Editing a nanobody against a Pediococcus metallo-endopeptidase

The target is an ImmA/IrrE family metallo-endopeptidase from Pediococcus pentosaceus.

Target sequence: MNNIIEKLGNYAMDNGIGIEMCGLFDPHTPAACNTVTKKVVINTNWYRPKQIPFTFAHEIAHILNGDVENRILYFSSAASASKIELAANTTAIKLLTPYYVNERPTEYIRSSEFMNVFDIPGHLENTVERELTAVLS

Starting nanobody: QVQLVESGGGLVQPGGSLRLSCVASGFTSDDYVMNWFRQAPGKEREFVAGVYSEFGPTYYADSVKGRFTVSRDDAKNTVYLQMNSLKPEDTGVYYCKRVDITVQTLLWGQGTQVTVSS

The two are predicted to dock like this:
């Protein structure tokens, strides 16, 4: 968990994305990004600690995808029909996949385990399956 | 000297409304999150609502969702909590909390009493 946060942080910095990790938030304060300043804010006190890497990747994804409709976007576990949020979730899963796959032999890679490791919302199961299949091909 | 001062509390009947204000002074950073918390007698402080910037996003505890609205006016250094459809269980001392994201400091206000009673 801590290793992947460091790797995501390095990835963000390499892409010109500012990072603030804040442990002073309430456990339910969502992660967010500022699409103008290209800065992400991550709640290290998040009530689902296994999900923190996914929240981080999700906010990075908003900036990588060029999402500018709203100045501030924030993380939500809820299912969404929004194209912006669906794309951010897909990019976030793509960003996490190498860190899961590279730690495991191919025969031990499972979508259900990936989703358990990162506490990925259940409605994203098909997206996870697709992205893991693509990486293994 | 930095401080947060809440106001607007009072006694109100069930179903009524109040608007709380939290005025900030002495801060040099615009990069902060504002939260509202409340504390009933004999209970721990609980999260009520939060706002990241003047344009949102806003987020709420389930117990107040749909009834309370938080907003932020950076020109006035003020955060508001509009409380509608008040219930006796909303009674307590309401505190604002500022978390400065960049310097990662936290400050609480002194609180304002809200009493919802017949």
């Amino acid at each position: 968990m801590n290793n992947i946060i460091e790797k995501l942080g390095n990835y963000a910095m390499d892409n010109g994305i500012g990072i603030e990790m804040c442990g002073l938030f309430d456990p339910h304060t969502p992660a967010a990004c500022n699409t103008v300043t290209k800065k992400v804010v991550i709640n290290t006190n998040w009530y689902r600690p296994k999900q923190i890497p996914f929240t981080f990747a999700h906010e990075i994804a908003h900036i990588l995808n060029g999402d500018v409709e709203n100045r501030i976007l924030y993380f939500s576990s809820a299912a969404s029909a929004s194209k912006i949020e669906l794309a951010a979730n897909t990019t976030a899963i793509k960003l996490l996949t190498p860190y899961y796959v590279n730690e495991r032999p191919t025969e031990y890679i499972r979508s259900s385990e990936f989703m358990n490791v990162f506490d990925i919302p259940g409605h994203l199961e098909n997206t996870v399956e697709r992205e893991l299949t693509a990486v293994l091909s | 000297q930095v401080q947060l001062v809440e106001s607007g509390g009072g006694l109100v009947q069930p179903g009524g409304s109040l608007r709380l204000s939290c005025v900030a002074s002495g801060f040099t950073s615009d990069d902060y999150v504002m939260n509202w918390f409340r504390q009933a007698p004999g209970k721990e402080r609980e999260f009520v609502a939060g706002v990241y910037s003047e344009f949102g996003p806003t987020y709420y505890a389930d117990s107040v969702k749909g009834r309370f609205t938080v907003s932020r006016d950076d020109a006035k250094n003020t955060v508001y909590l509009q409380m509608n459809s008040l219930k006796p269980e909303d009674t307590g001392v309401y505190y604002c909390k500022r978390v400065d994201i960049t310097v990662q400091t936290l400050l609480w206000g002194q609180g304002t009493q809200v009493t919802v009673s017949s």

All structures and outcomes here reflect how a prediction model sees the interface, and none comes from an experiment.

The first mutant changes Ser29 to Phe in CDR1 and Thr102 to Leu in CDR3. Ser29 has no consistent target contact, and Thr102 only grazes the target's Glu20 and Lys39. Predicted binding is much weaker than for the reference, meaning the best design so far, here the starting nanobody. The mutant cannot be placed reliably on the target, so there are no contacts to explain the loss.

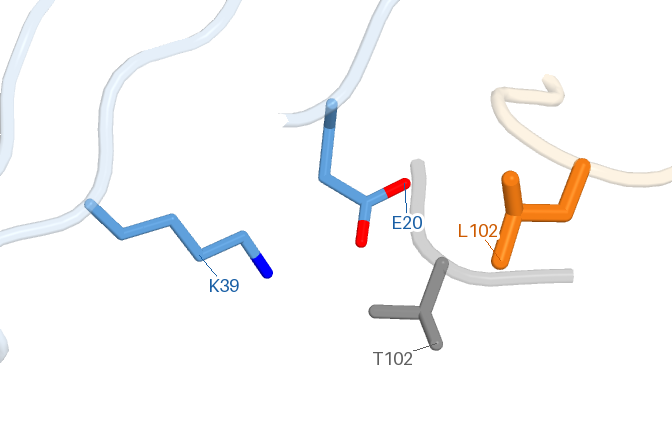
Thr102 to Leu, overlaid on the reference pose, with the old side chain gray, the new one orange and target Glu20 and Lys39 blue. In every panel, a dashed line is a polar contact in that particular model; only those that persist from model to model count as bonds in the text.

The next mutant combines Asn35 to Val in CDR1 with Tyr52 to Phe, Ser53 to Thr and Tyr59 to Val in CDR2. Both tyrosines lie against target Thr29 and Pro30, and Tyr52 also meets Ala32 and hydrogen bonds to the Pro30 backbone. Asn35 and Ser53 brush target Thr29 and Ile72, respectively. The combination is strongly disfavored by the calculation. No dependable complex emerges, perhaps because the target loop loses both a hydroxyl partner and an aromatic ring.

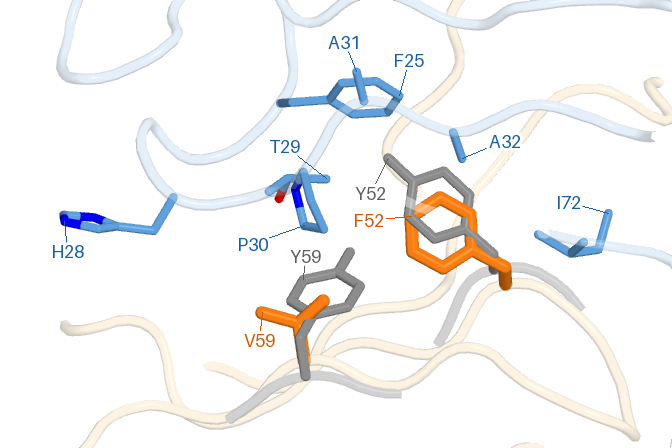
Tyr52 to Phe and Tyr59 to Val, overlaid on the reference pose near target Thr29, Pro30 and Ala32.

Tyr59 to Trp is then paired with Leu106 to Val in CDR3, replacing side chains that rest on the target's Thr29 and Pro30 and on its Leu24, respectively. Predicted affinity increases greatly, and this becomes the reference. Trp59 keeps the tyrosine's contacts, reaches target His28 and hydrogen bonds to Asp26, while Val106 still meets Leu24. The broad indole ring and its NH donor probably suit this loop, although neither edit is tested alone.

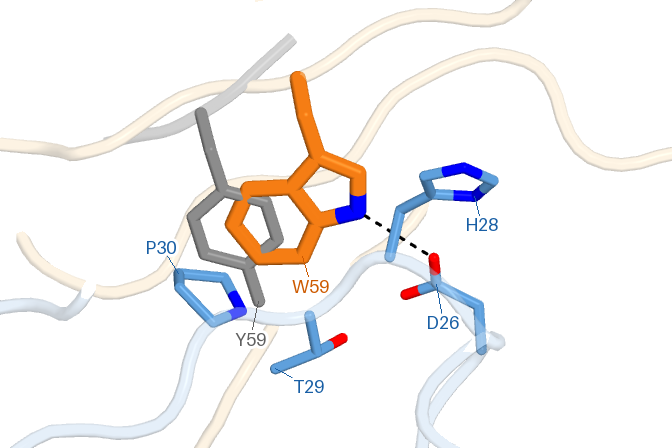
Tyr59 to Trp beside target Asp26, His28, Thr29 and Pro30.

Val33 to Phe alters a CDR1 residue that sits against target Phe25. This mutant is expected to be a much weaker binder. Its placement is uncertain, but a plausible reading is that the space beside Phe25 cannot hold another ring.

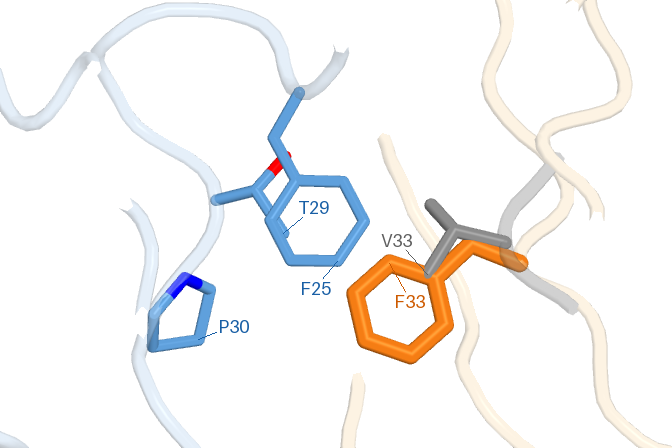
Val33 to Phe with target Phe25, Thr29 and Pro30.

Next come Trp59 to Tyr and Val106 to Ala. The tryptophan contacts target Asp26, His28, Thr29 and Pro30, and the valine covers Leu24. Predicted affinity is lower. Tyr59 hydrogen bonds to Thr29 but gives up Asp26 and His28, Ala106 hardly reaches Leu24, and binder Gln104 loses a hydrogen bond to target Glu20. Reduced coverage at either edited site could account for the decline.

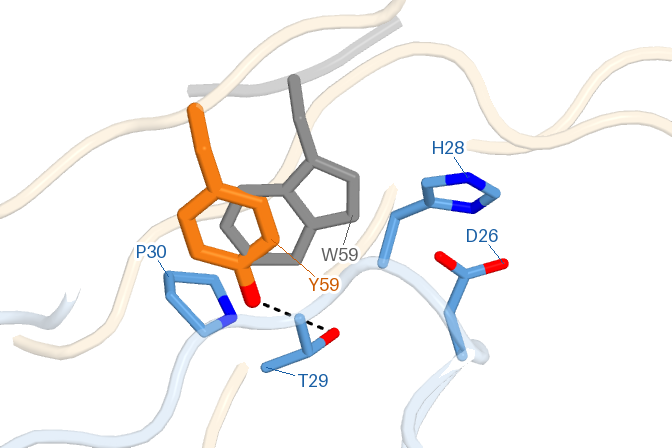
Trp59 to Tyr against target Asp26, His28, Thr29 and Pro30.

Another mutant makes two CDR2 edits, Pro57 to Val and Trp59 to Phe. Pro57 leans on target Tyr74, while Trp59 lies along the Asp26 loop. Predicted binding is far weaker. Val57 keeps the Tyr74 contact, but Phe59 holds only Thr29 and Pro30, and the bond from binder Gln104 to target Glu20 disappears. New contacts from binder Phe55 to target Ala32, Val41 and Ile72 do not compensate. Phenylalanine has no donor to offer Asp26, which probably contributes.

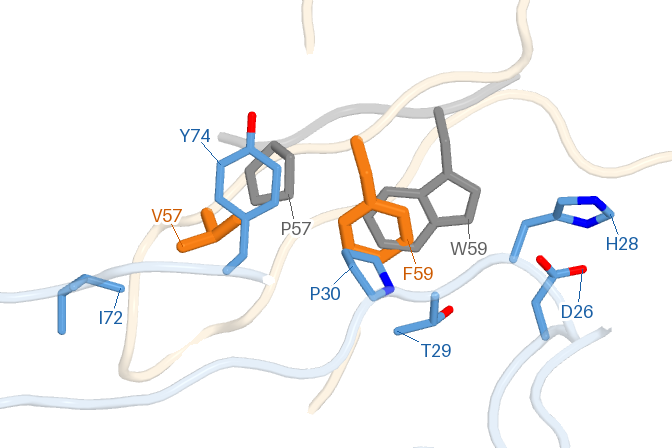
Trp59 to Phe and Pro57 to Val, with target Asp26, Thr29, Pro30 and Tyr74.

Tyr52 to Ile comes with Gly56 to Lys, also in CDR2. The tyrosine covers target Thr29, Pro30 and Ala32, whereas the glycine has no regular partner. Predicted affinity decreases sharply. Ile52 only skims Pro30 and Ala32, and Lys56 finds nothing lasting to touch, suggesting that a short branched side chain cannot replace the flat ring.

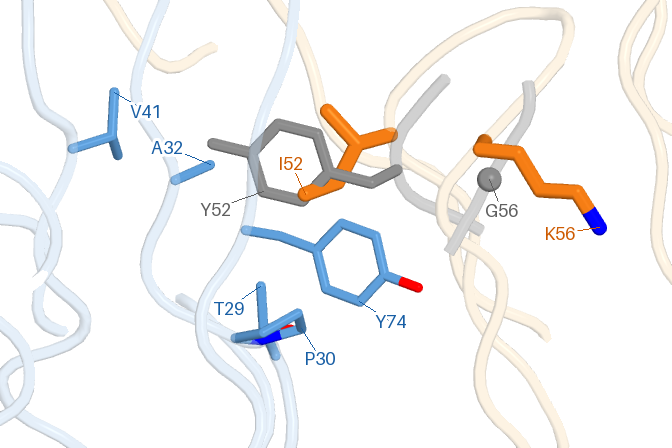
Tyr52 to Ile and Gly56 to Lys near target Thr29, Pro30, Ala32 and Tyr74.

In CDR3, Ile101 to Leu is combined with Gln104 to Glu. Ile101 touches target Glu20, Phe25 and Val41. Gln104 rests on target Cys22 and hydrogen bonds to Glu20 and the Met21 backbone. The pair is heavily disfavored by the calculation. Leu101 loses Glu20, and Glu104 makes neither hydrogen bond while placing its negative charge next to Glu20. Trading an amide that can donate hydrogen bonds for a repelling carboxylate is a likely cost.

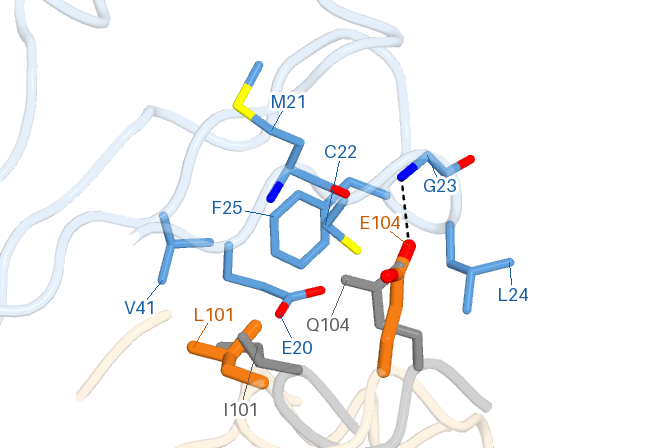
Gln104 to Glu and Ile101 to Leu, with target Glu20, Met21, Cys22, Phe25 and Val41.

A broader mutant carries Asp31 to Glu, Tyr52 to Val, Pro57 to Met and Gln104 to Tyr. Asp31, in CDR1, forms a salt bridge with target Lys39. The others contact the target's Pro30 region, Tyr74 and the strand from Glu20 to Cys22, respectively. Predicted affinity is much lower. No trustworthy arrangement is found, so the loss of the Tyr52 ring and Gln104 amide is only a possible explanation.

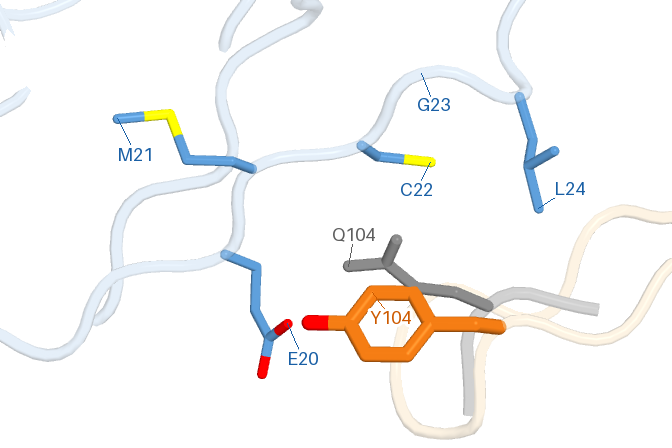
Gln104 to Tyr, superimposed on the reference pose beside target Glu20, Met21 and Cys22.

Pro57 to Ala, Trp59 to Tyr, Thr105 to Ser and Val106 to Glu follow together. Pro57 meets target Tyr74 and Trp59 the Asp26 loop, while in CDR3 Val106 covers target Leu24 and Thr105 brushes it. This is expected to be a weaker binder. Ala57, Ser105 and Glu106 keep those partners, but Tyr59 again trades Asp26 and His28 for a hydrogen bond to Thr29, a plausible cost. Elsewhere, binder Phe37 reaches target Asp26, binder Glu54 bonds to target Asn34, and binder Gln104 loses its bond to Glu20.

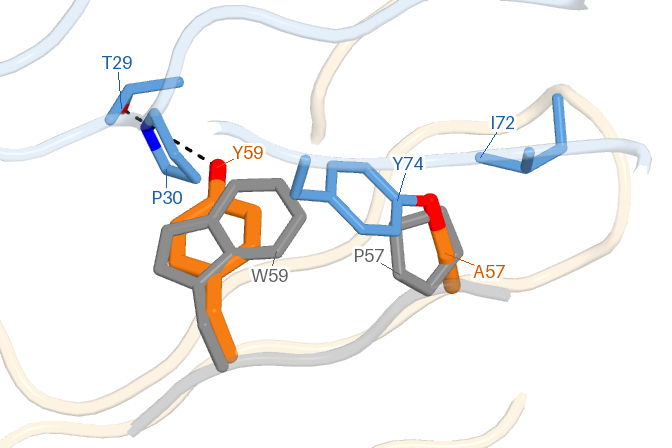
Trp59 to Tyr and Pro57 to Ala near target Thr29, Pro30 and Tyr74, with the old binder laid onto the new pose.

Ile101 to Trp changes the CDR3 residue lying over target Glu20, Phe25 and Val41. Predicted binding is stronger, and the edit joins the reference. Trp101 retains those contacts and adds target Cys22, so the larger ring probably covers this partly hydrophobic patch better. The gain comes even though binder Asp31 loses its salt bridge to Lys39 and Gln104 its bond to Glu20, suggesting that neither interaction is essential.

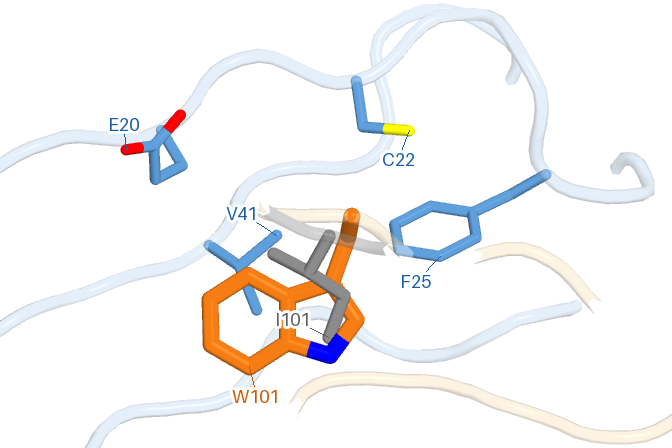
Ile101 to Trp among target Glu20, Cys22, Phe25 and Val41.

The next mutant has Ser29 to Asp in CDR1, Glu54 to Asp and Pro57 to Ile in CDR2, and Val103 to Thr in CDR3. Only Pro57 has a consistent partner beforehand, target Tyr74. Predicted affinity is higher, and all four edits carry forward. Asp54 hydrogen bonds to Tyr74 and Ile57 spans Tyr74 and target Pro30, while Asp29 and Thr103 make no lasting contact. The CDR2 pair is the likelier source of the gain, though nothing isolates it.

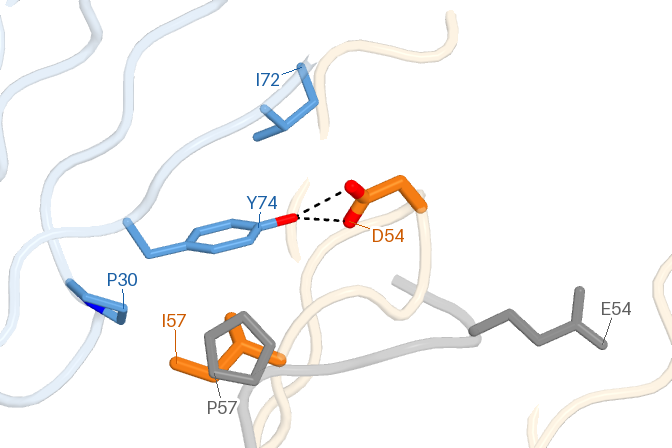
Pro57 to Ile and Glu54 to Asp, with target Pro30, Ile72 and Tyr74.

Val33 to Leu adds one carbon to the side chain facing target Phe25. Predicted affinity decreases steeply. Leu33 still touches Phe25, but the nanobody shifts: its Asn35 and framework Phe47 let go of target Asp26, and its Tyr52 leaves Thr29. Binder Phe37, Tyr52 and Phe55 instead pick up target Asp26, Val41 and Asn34, respectively. As with phenylalanine, extra bulk here seems to disturb how the surfaces fit.

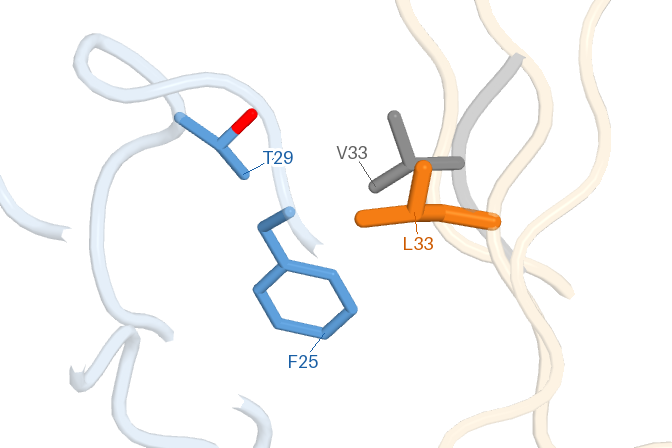
Val33 to Leu beside target Phe25 and Thr29.

Asn35 to Ser, Tyr52 to Trp, Gly56 to Leu and Thr102 to Val make up another mutant. Asn35 hydrogen bonds to target Asp26, and Tyr52 contacts target Thr29, Pro30, Ala32 and Tyr74. Gly56 and Thr102 graze Tyr74 and Glu20, respectively. Predicted binding is much weaker. Trp52 preserves the tyrosine's interactions and adds target Val41, but the other edited residues make no stable contact. Binder Ile57 loses Pro30, while Val33 gains Thr29. The missing Asp26 bond may matter, and the tryptophan cannot be judged separately.

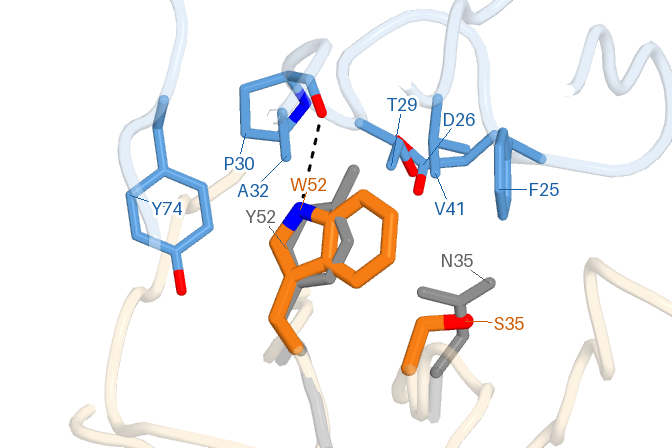
Tyr52 to Trp and Asn35 to Ser, with target Asp26, Pro30, Val41 and Tyr74.

Tyr52 to Asp and Gly56 to Phe are tried with Val99 to Pro and Gln104 to Glu. Tyr52 covers the target's Pro30 region and Gly56 skims Tyr74. In CDR3, Val99 sits on target Leu24 and Phe25, and Gln104 bonds to the Met21 backbone. The mutant is strongly disfavored by the calculation. Its position on the target is unresolved, though the lost ring, added negative charges and a proline constraining CDR3 could each contribute.

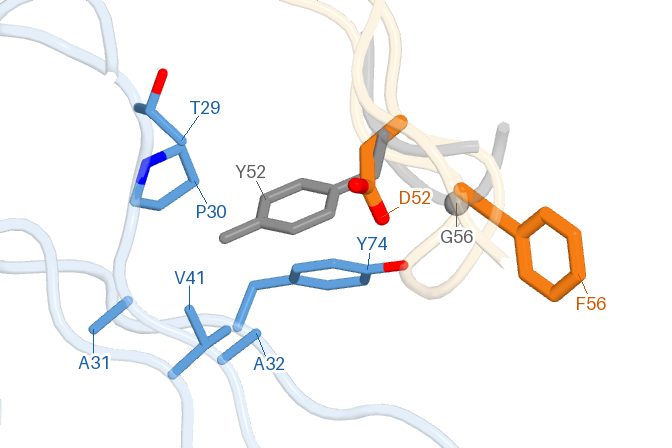
Tyr52 to Asp and Gly56 to Phe, overlaid on the reference pose near target Pro30, Ala32 and Tyr74.

The best design overall carries Ser29 to Asp, Glu54 to Asp, Pro57 to Ile, Tyr59 to Trp, Ile101 to Trp, Val103 to Thr and Leu106 to Val. Its interface is modelled with confidence, and it is expected to be a much stronger binder than the starting nanobody.

Final sequence: QVQLVESGGGLVQPGGSLRLSCVASGFTDDDYVMNWFRQAPGKEREFVAGVYSDFGITWYADSVKGRFTVSRDDAKNTVYLQMNSLKPEDTGVYYCKRVDWTTQTVLWGQGTQVTVSS

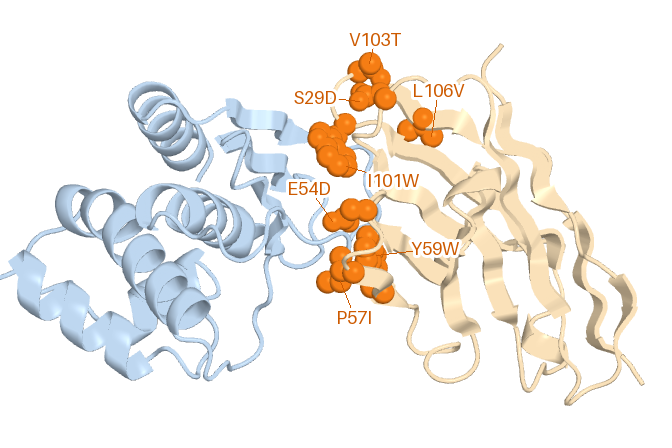
The whole final complex, with the target pale blue, the binder pale orange and side chains that differ from the start as orange spheres.

The predictions favor a binder that covers the target's stretch from Glu20 to Ala32 with aromatic rings and well-placed hydrogen bond donors. Tryptophan suits binder position 59, where it lies along the loop and joins Asn35 in bonding to target Asp26. It also suits position 101, over target Cys22, Phe25 and Val41, the only gain traced to a single edit. Binder Tyr52 supplies a ring and a donor at target Pro30, while binder Lys97 and Gln104 bond to the backbone of target Leu24 and Met21.

Around these, the favored design has compact valines at 33, 99 and 106 against target Leu24 and Phe25, framework Phe47 against Asp26, and a hydrogen bond acceptor at 54 and an aliphatic side chain at 57 beside target Tyr74. The predictions argue most directly against enlarging Val33. With less certainty, since those edits come in groups, they also disfavor removing the ring at 52, replacing Trp59 or Asn35, and putting an acid at 104 next to target Glu20.